Student: Which part of the target does this nanobody cover? The target is a STAS domain-containing protein from Nocardioides, and these are the two starting chains.
Target sequence: MHEPSPLPTLLKISLVPDAPYLFLDLGGELDLSGVGEVPMHAYADRRDITTVLVDLGELTFCDATGLRTLLSFQHAQEELGRTVSVVRASPVVWRLMRICGLTERLEFTPQLDTAV
Starting nanobody: QVQLQESGGGLVQAGGSLRLSCAASERSPDIVEIGWFRQGPGKEREFAAAIFWNLPITYYADSVKGRFTISRDNDKNTVYLQMNSLKPDDTAVYYCAALLPNSSGSRYSASAYGYWGQGTQVTVSS

Modelled complex:
Amino acid sequence: MHEPSPLPTLLKISLVPDAPYLFLDLGGELDLSGVGEVPMHAYADRRDITTVLVDLGELTFCDATGLRTLLSFQHAQEELGRTVSVVRASPVVWRLMRICGLTERLEFTPQLDTAV
Amino acid sequence: QVQLQESGGGLVQAGGSLRLSCAASERSPDIVEIGWFRQGPGKEREFAAAIFWNLPITYYADSVKGRFTISRDNDKNTVYLQMNSLKPDDTAVYYCAALLPNSSGSRYSASAYGYWGQGTQVTVSS
Repeated sequence: MHEPSPLPTLLKISLVPDAPYLFLDLGGELDLSGVGEVPMHAYADRRDITTVLVDLGELTFCDATGLRTLLSFQHAQEELGRTVSVVRASPVVWRLMRICGLTERLEFTPQLDTAV
Repeated sequence: QVQLQESGGGLVQAGGSLRLSCAASERSPDIVEIGWFRQGPGKEREFAAAIFWNLPITYYADSVKGRFTISRDNDKNTVYLQMNSLKPDDTAVYYCAALLPNSSGSRYSASAYGYWGQGTQVTVSS
């Protein structure tokens, strides 16, 4: 009998408050196996945080479940009164977000929104 | 294509101050941030500080936080690194580099940065 391996999540999360900013860096793979690790209400008790900046430059894979999770995170943080922007994405992830039609749903900085 | 040029390095005594400049050849709309990296003798380039190109957002490596301040003069397309309370361990070649919006890798890693200046030497004597 073969024991199932743990889900092959390689999601790495760095979440660093530096008021008024909260930096969220995601690396590795964001899919069903890692969805539960994204902290939707991170630092909710910190009233000095007004802006959340998301860096996806280390993310090597993201699927539709992963992108939906990013949208949920954005909405959860916005309910705390914060703005959330994606400031960077690797070329592979950026292309996937465009193919999936989510570039219109996630908030991006102007530089990323116009990158080719 | 943007070109970056560092200046302001030199020899300074421990406890002293220097201000480095990173001049960009033009105001490029495709830069997320300008980062300062430093490379000490026999070491890899390591992150020191960064400022977003178009937002008032800065951040620092723990080793320089509180002593270094990064700022920007948009009229001159120039980023400054004010270095106070300098220590001999701050001795390094300092480079500025641009982070592009569709780049890969950690923003704390030199490998994620694209356009690089040629570097300016900072030497802190005891």

Tutor: It covers a patch with several characters. On the target, Y21, F23 and L53 form a greasy strand surface, with the acids D25, D55 and E58 close by. A loop carrying V87, R88, A89 and S90 leads to P91 and W94 on a helix, and a second loop, F108 to D113, lies along another side. The nanobody reaches this patch mainly with CDR2 and CDR3. Its residues are numbered straight along the chain, not by an antibody scheme. Structures and outcomes here are all computed, not measured, so real binding could differ from what the models predict.

Student: Let's start in CDR3, with P101V. The binder's P101 makes a backbone-to-backbone hydrogen bond with the target's A89 and rests against Q111, L112 and A115. What does the substitution do?

Tutor: Computed binding goes up, so P101V is carried forward. V101 keeps the backbone bond to the target's A89 but now rests only against Q111. That is less contact than before, so the contacts don't explain the gain.

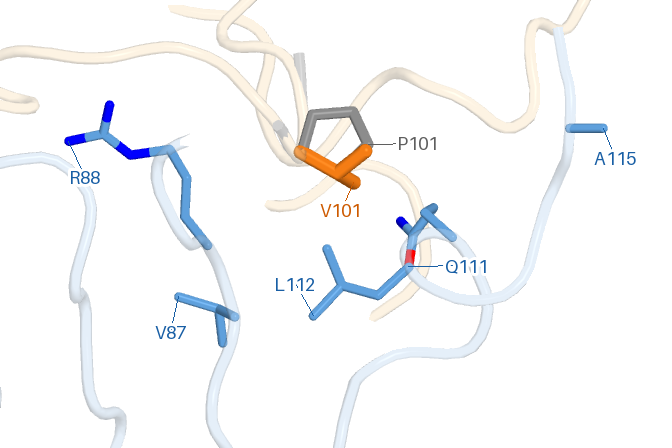
Close-up of P101V, with the old side chain in gray, the new one in orange and the target's V87, R88, Q111, L112 and A115 in blue. The close-ups each come from a single predicted structure, whose polar contacts are dashed; a bond that most other predictions lack is treated as absent in the text.

Student: Now a double mutant in CDR3, S103N with S106F. The binder's S103 bonds to the target's R88 through both its backbone and its side chain, while S106 sits against the acid E58.

Tutor: This one scores far below the best design so far, which stays as it was. The model can't settle on a reliable arrangement of the two proteins, so there are no new contacts to read. Phenylalanine is bulky and has nothing polar to offer E58, which may be part of the trouble, but the pair was tried together and the blame can't be divided.

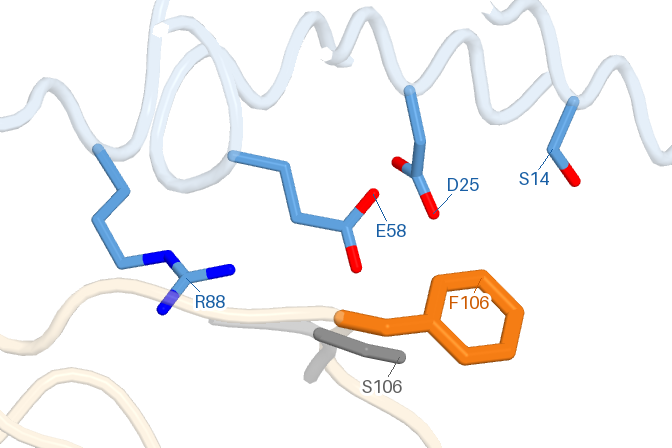
Close-up of S106F, with the target's S14, D25, E58 and R88.

Student: What about F52I together with R107Y? In CDR2, F52 lies on the target's V87. In CDR3, R107 forms salt bridges with D25 and D55.

Tutor: The model predicts much weaker binding, and neither substitution is kept. Again no dependable pose comes out. Tyrosine carries no positive charge, so it can't replace the salt bridges to the target's acids. That is a plausible reason, though F52I may contribute too.

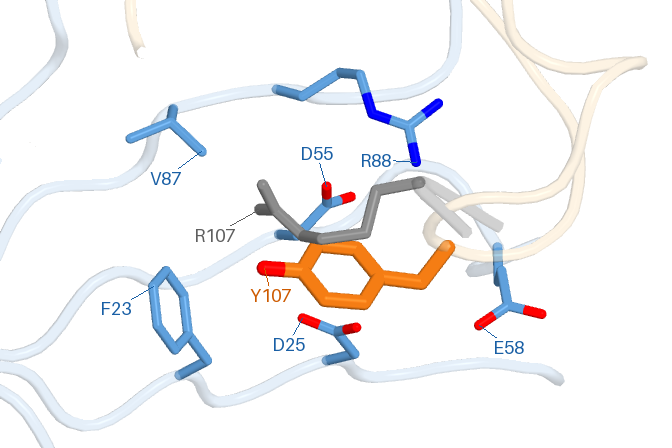
Close-up of R107Y, with the variant laid onto the earlier design's pose and the target's F23, D25, D55, E58, V87 and R88 shown.

Student: Suppose N54D in CDR2 is combined with S106N in CDR3. N54 only grazes the target's Q111, and S106 rests on E58.

Tutor: By the model, this mutant is less likely to bind, so the best design so far is unchanged. Yet D54 makes fuller contact with Q111 than N54 did, and N106 still rests on E58. The listed contacts don't account for the loss, and nothing here shows which substitution causes it.

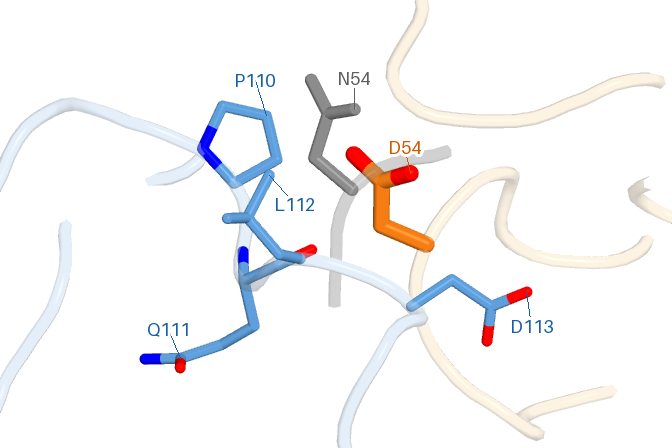
Close-up of N54D, with the target's P110, Q111, L112 and D113.

Student: Next is Y59N with S103R. Y59, in CDR2, has no steady contact with the target in the current design. S103 still holds the target's R88 with both its backbone and its side chain.

Tutor: Predicted affinity falls, and the pair is dropped. N59 finds no steady partner either. R103 keeps the backbone bond to R88 but loses the one from the side chain, and elsewhere the binder's F52 comes away from V87. Putting one arginine beside another brings like charges together, which could explain some of the loss, though Y59N can't be ruled out.

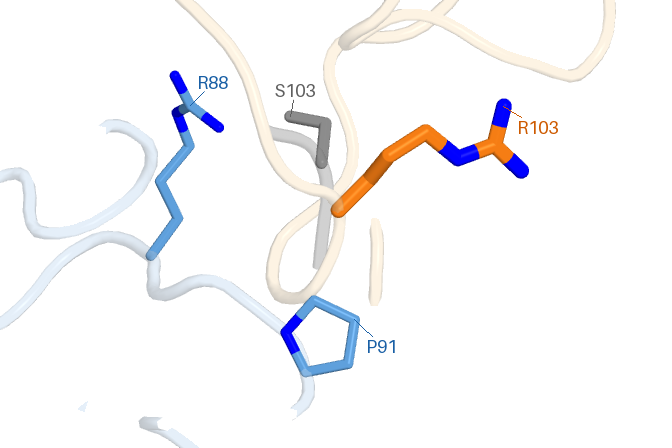
Close-up of S103R, with the target's R88 and P91.

Student: R107K is a gentler change than the tyrosine. R107 bridges both D25 and D55 on the target. How does lysine fare there?

Tutor: It is predicted to bind more tightly, and K107 joins the best design so far. Lysine keeps the salt bridge to D25 but not the one to D55. Meanwhile the binder's V32, in CDR1, settles on the target's V87, and S106 loses its contact with E58. Keeping a positive charge opposite the acids probably matters, but that only explains why lysine is tolerated. Why it beats arginine isn't clear from the contacts.

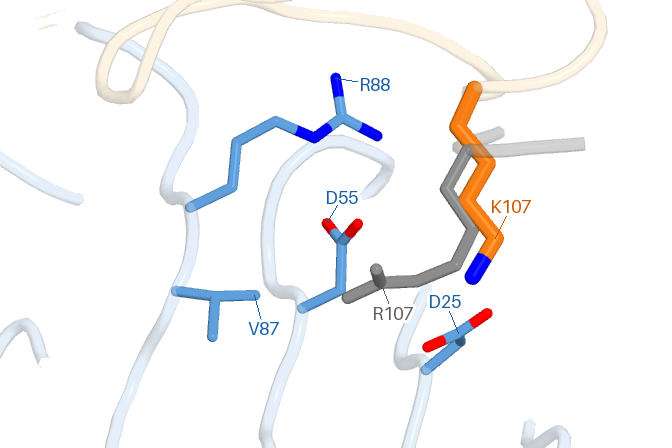
Close-up of R107K, with the target's D25, D55, V87 and R88.

Student: Back in CDR2, L55N swaps a greasy side chain for a polar one. L55 has only slight contact with the target's Y21 and L53.

Tutor: The mutant scores below the best design so far, and L55 stays. N55 turns up near Q111 and L112 instead, again with only slight contact. The binder's N54 gains contact with Q111 and S106 with E58, but V32 leaves V87. A likely reason is that asparagine suits the nonpolar surface near Y21 and L53 less well than leucine does.

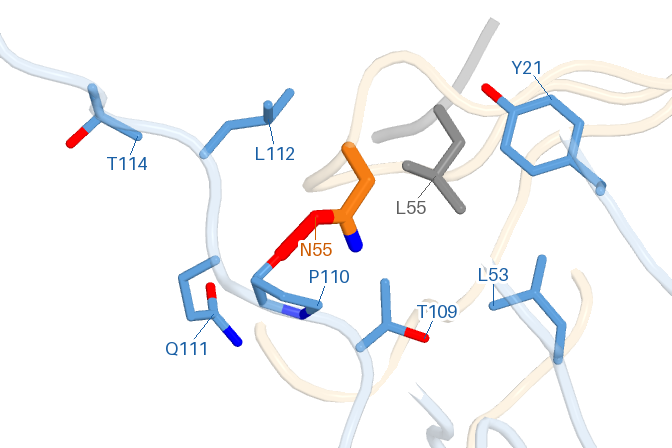
Close-up of L55N, with the target's Y21, L53, T109, P110, Q111, L112 and T114.

Student: S103R comes up again, this time with G105D. S103 now reaches R88 through its side chain. G105 uses its backbone twice, bonding to the backbone of the target's G57 and also to R88.

Tutor: Computed binding goes down sharply, and both substitutions are left out. The model gives no trustworthy pose. Glycine has no side chain, so aspartate adds both bulk and negative charge at a spot near the target's E58, which may be poorly tolerated. R103 again faces R88, however, so the two effects stay tangled.

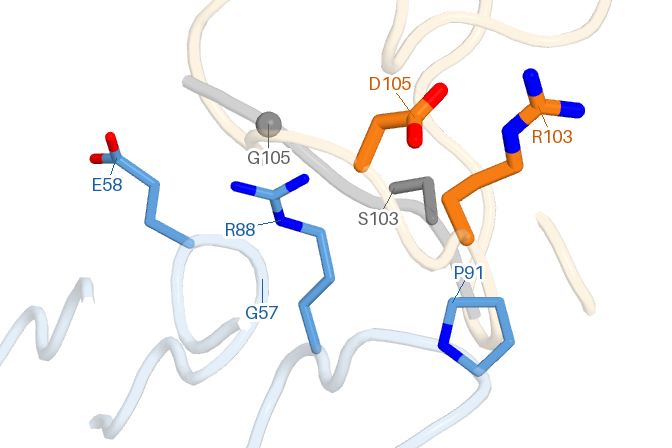
Close-up of S103R and G105D, with the variant laid onto the earlier design's pose and the target's G57, E58, R88 and P91 shown.

Student: Here is a pair that stays nonpolar throughout: V32L in CDR1 and I57V in CDR2. V32 rests on the target's V87, and I57 on Y21 and F23.

Tutor: By the model, this version is more likely to bind, and both substitutions are carried forward. L32 covers V87 and now R88 as well, while V57 keeps its hold on Y21 and F23. The longer leucine may help by reaching more of the target, but the two changes arrived together, so the credit is shared.

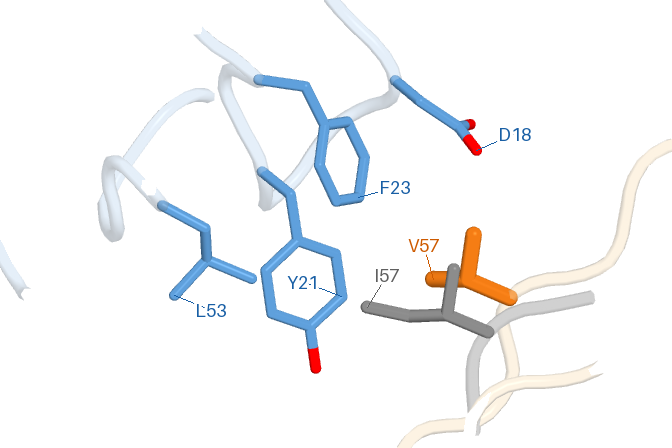
Close-up of I57V, with the target's D18, Y21, F23 and L53.

Student: F52 has moved since the start and now lies against the target's F23. What happens with F52N on its own?

Tutor: Predicted affinity drops, and the phenylalanine is retained. N52 has no steady contact with the target at all. The simplest reading is that a small polar side chain can't replace an aromatic ring against F23. Because this is a single substitution, the loss belongs to position 52.

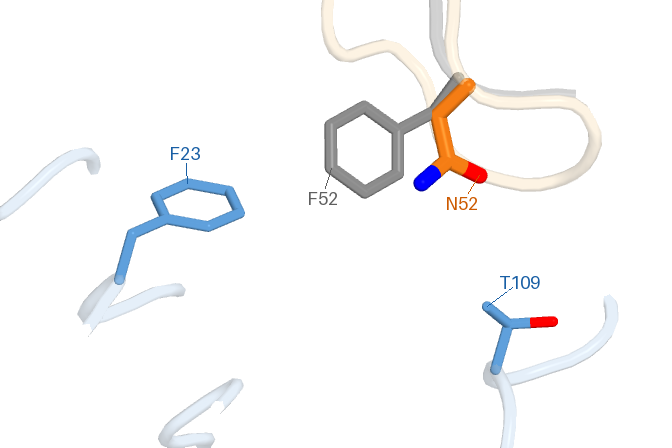
Close-up of F52N, with the target's F23 and T109.

Student: And S106D, also alone? S106 is back in contact with the target's E58.

Tutor: The model expects weaker binding, so the serine remains. D106 still touches E58, but now one negative charge sits close to another. Their repulsion is a reasonable explanation, and it seems to outweigh the contact that the binder's V101 gains with Q111.

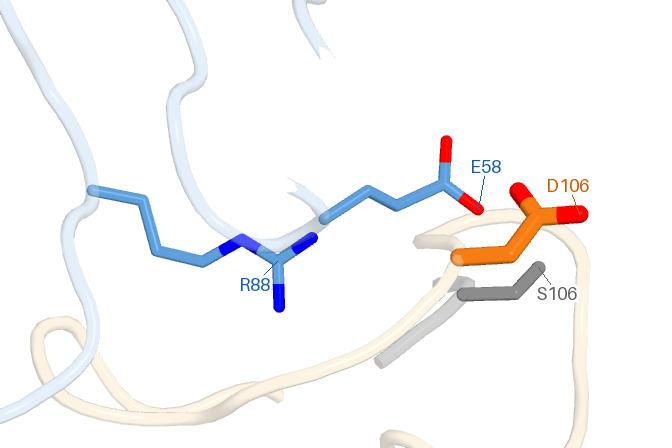
Close-up of S106D, with the target's E58 and R88.

Student: Now L55I in CDR2 with N102V in CDR3. L55 now rests properly on the target's Y21, whereas N102 only brushes A89, P91 and W94.

Tutor: This mutant is predicted to bind more strongly and becomes the best design so far, with both substitutions kept. I55 holds the same place on Y21. V102 lies firmly against P91 and W94, where asparagine had little grip. A nonpolar side chain suits that nonpolar pair, so N102V may well contribute, though the test doesn't separate it from L55I.

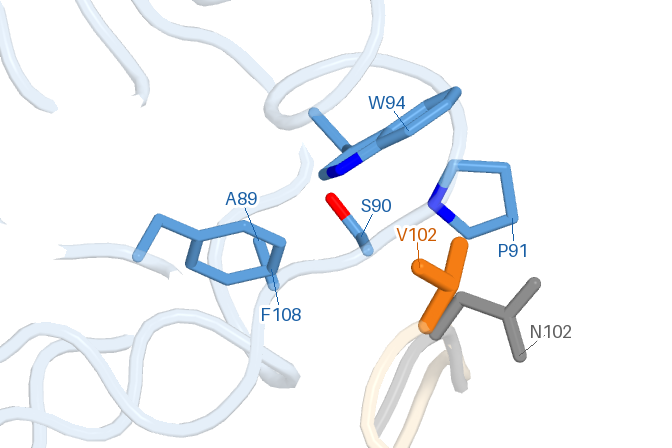
Close-up of N102V, with the target's A89, S90, P91, W94 and F108.

Student: Let's try V57L with L99Y. V57 rests on the target's Y21 and F23, and L99, in CDR3, on R88.

Tutor: Predicted binding falls a long way, and neither is adopted. L57 keeps F23 but loses Y21, while Y99 stays on R88. The whole binder shifts: its E33 forms a salt bridge with R88, and F52 swaps F23 for V87 and R88. L32 leaves V87, and I55 leaves Y21. Either larger side chain could have forced the shift, and this pair alone can't say which.

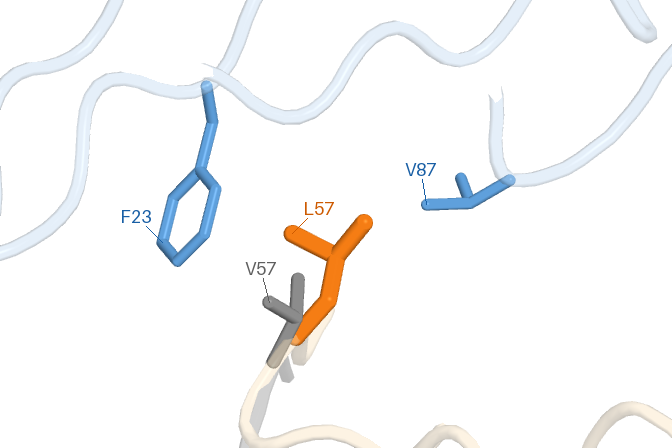
Close-up of V57L, with the old binder laid onto the new pose and the target's F23 and V87 shown.

Student: Then L99F by itself should tell us more about position 99, where leucine sits on the target's R88.

Tutor: It does. The mutant scores far below the best design so far, so L99 stays. F99 hardly meets R88, and the pose moves again. The binder's I31 gains a backbone bond to Q111, F52 reaches V87 and V57 reaches L53. In exchange, L32 loses V87, I55 loses Y21, and V101 loses its backbone bond to A89. A bulky aromatic ring probably doesn't fit here, which would also make L99Y a suspect in the previous pair.

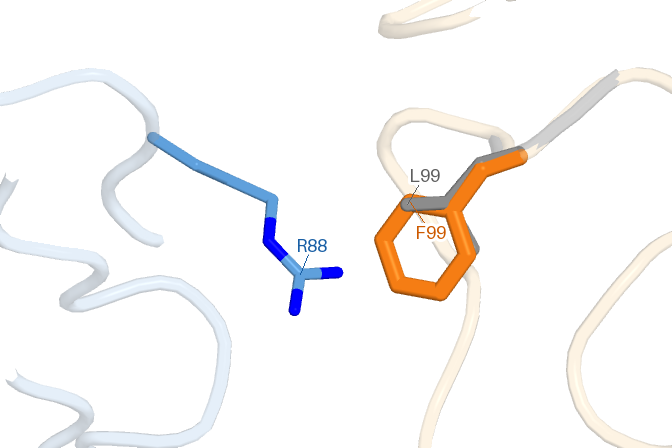
Close-up of L99F, with the old binder laid onto the new pose and the target's R88 shown.

Student: What about V102E with S104L? V102 lies on the target's P91 and W94, and S104 only skims G57, R88, S90 and P91.

Tutor: The model predicts a large loss, and the best design so far stands. E102 has no steady contact, although L104 does settle on S90. The pose shifts here too. The binder's I31 and P56 gain backbone bonds to Q111 and Y21, and F52 trades F23 for V87, while L32 leaves V87 and I55 leaves Y21. A charged side chain is a poor match for P91 and W94, which is the likelier cause, but S104L was never tested alone.

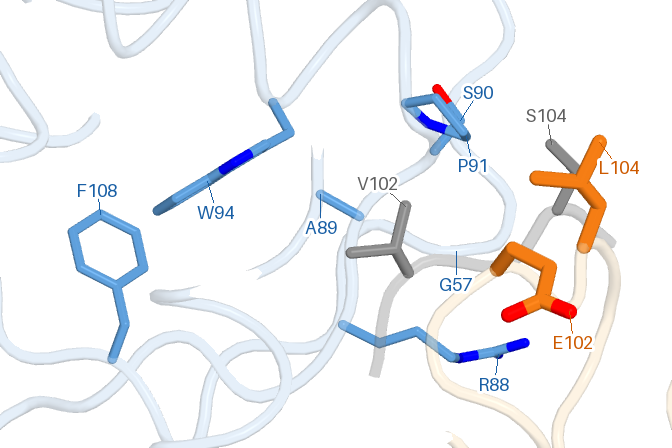
Close-up of S104L and V102E, with the target's G57, R88, A89, S90, P91, W94 and F108.

Student: How about F52R with S106A? F52 is on the target's F23, and S106 now makes only light contact with E58 and R88.

Tutor: It is much less likely to bind, by the model, and both substitutions are rejected. No pose can be relied on. Arginine replaces a nonpolar ring with a charged chain, a doubtful partner for F23. That agrees with the loss from F52N, though S106A may also play a part.

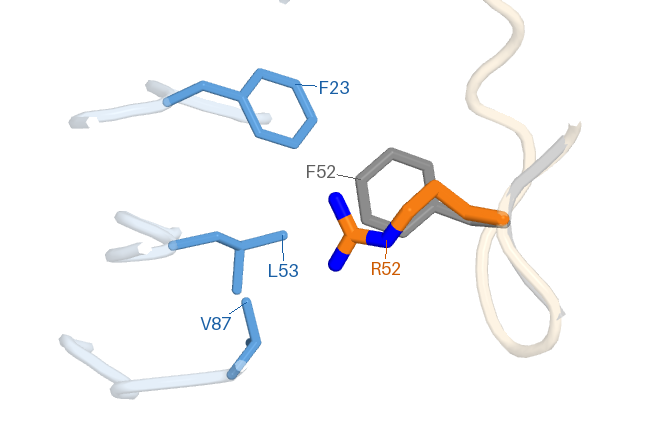
Close-up of F52R, with the variant laid onto the earlier design's pose and the target's F23, L53 and V87 shown.

Student: And N54S, with N54 resting on the target's Q111?

Tutor: Computed binding stays about level, so the best design so far is kept as it is. S54 rests on L112 instead of Q111. One modest contact replaces another, which fits the lack of change.

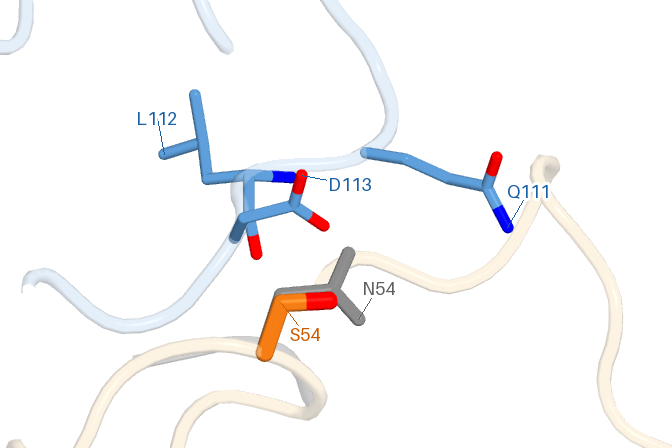
Close-up of N54S, with the target's Q111, L112 and D113.

Student: So which design comes out on top overall?

Tutor: The one carrying V32L, L55I, I57V, P101V, N102V and R107K. It is predicted to bind far more tightly than the starting nanobody.
Best design: QVQLQESGGGLVQAGGSLRLSCAASERSPDILEIGWFRQGPGKEREFAAAIFWNIPVTYYADSVKGRFTISRDNDKNTVYLQMNSLKPDDTAVYYCAALLVVSSGSKYSASAYGYWGQGTQVTVSS

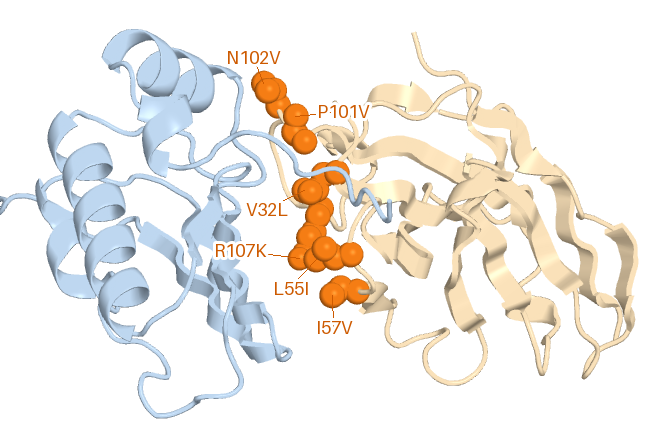
The whole final complex, with the target in pale blue, the binder in pale orange and the side chains that differ from the start as orange spheres.

Student: What does this target want from a binder, then?

Tutor: The predictions favor nonpolar side chains over its greasy patches. In the binder, F52 covers the target's F23, and asparagine there is costly even alone. Position 55 favors leucine or isoleucine near Y21, not asparagine. Position 57 works with isoleucine or valine, while leucine appears only in a losing pair. At 32, leucine covers V87 and R88, and at 102, valine suits P91 and W94. Both came in winning pairs, so their own shares are uncertain.

Student: And the charged and tightly packed places?

Tutor: Position 107 favors a positive charge facing D25, with lysine ahead of arginine. Next to E58, keep S106, since an added negative charge costs binding. Keep L99 on R88, because phenylalanine alone is very costly. V101 beats proline, for reasons the contacts don't show. S103 and G105 hold R88 and G57 through hydrogen bonds. Every replacement tried at those two positions lost, but always in a pair, so leaving them alone is sensible caution, not a proven rule. Position 54 looks more forgiving, as serine does about as well as asparagine.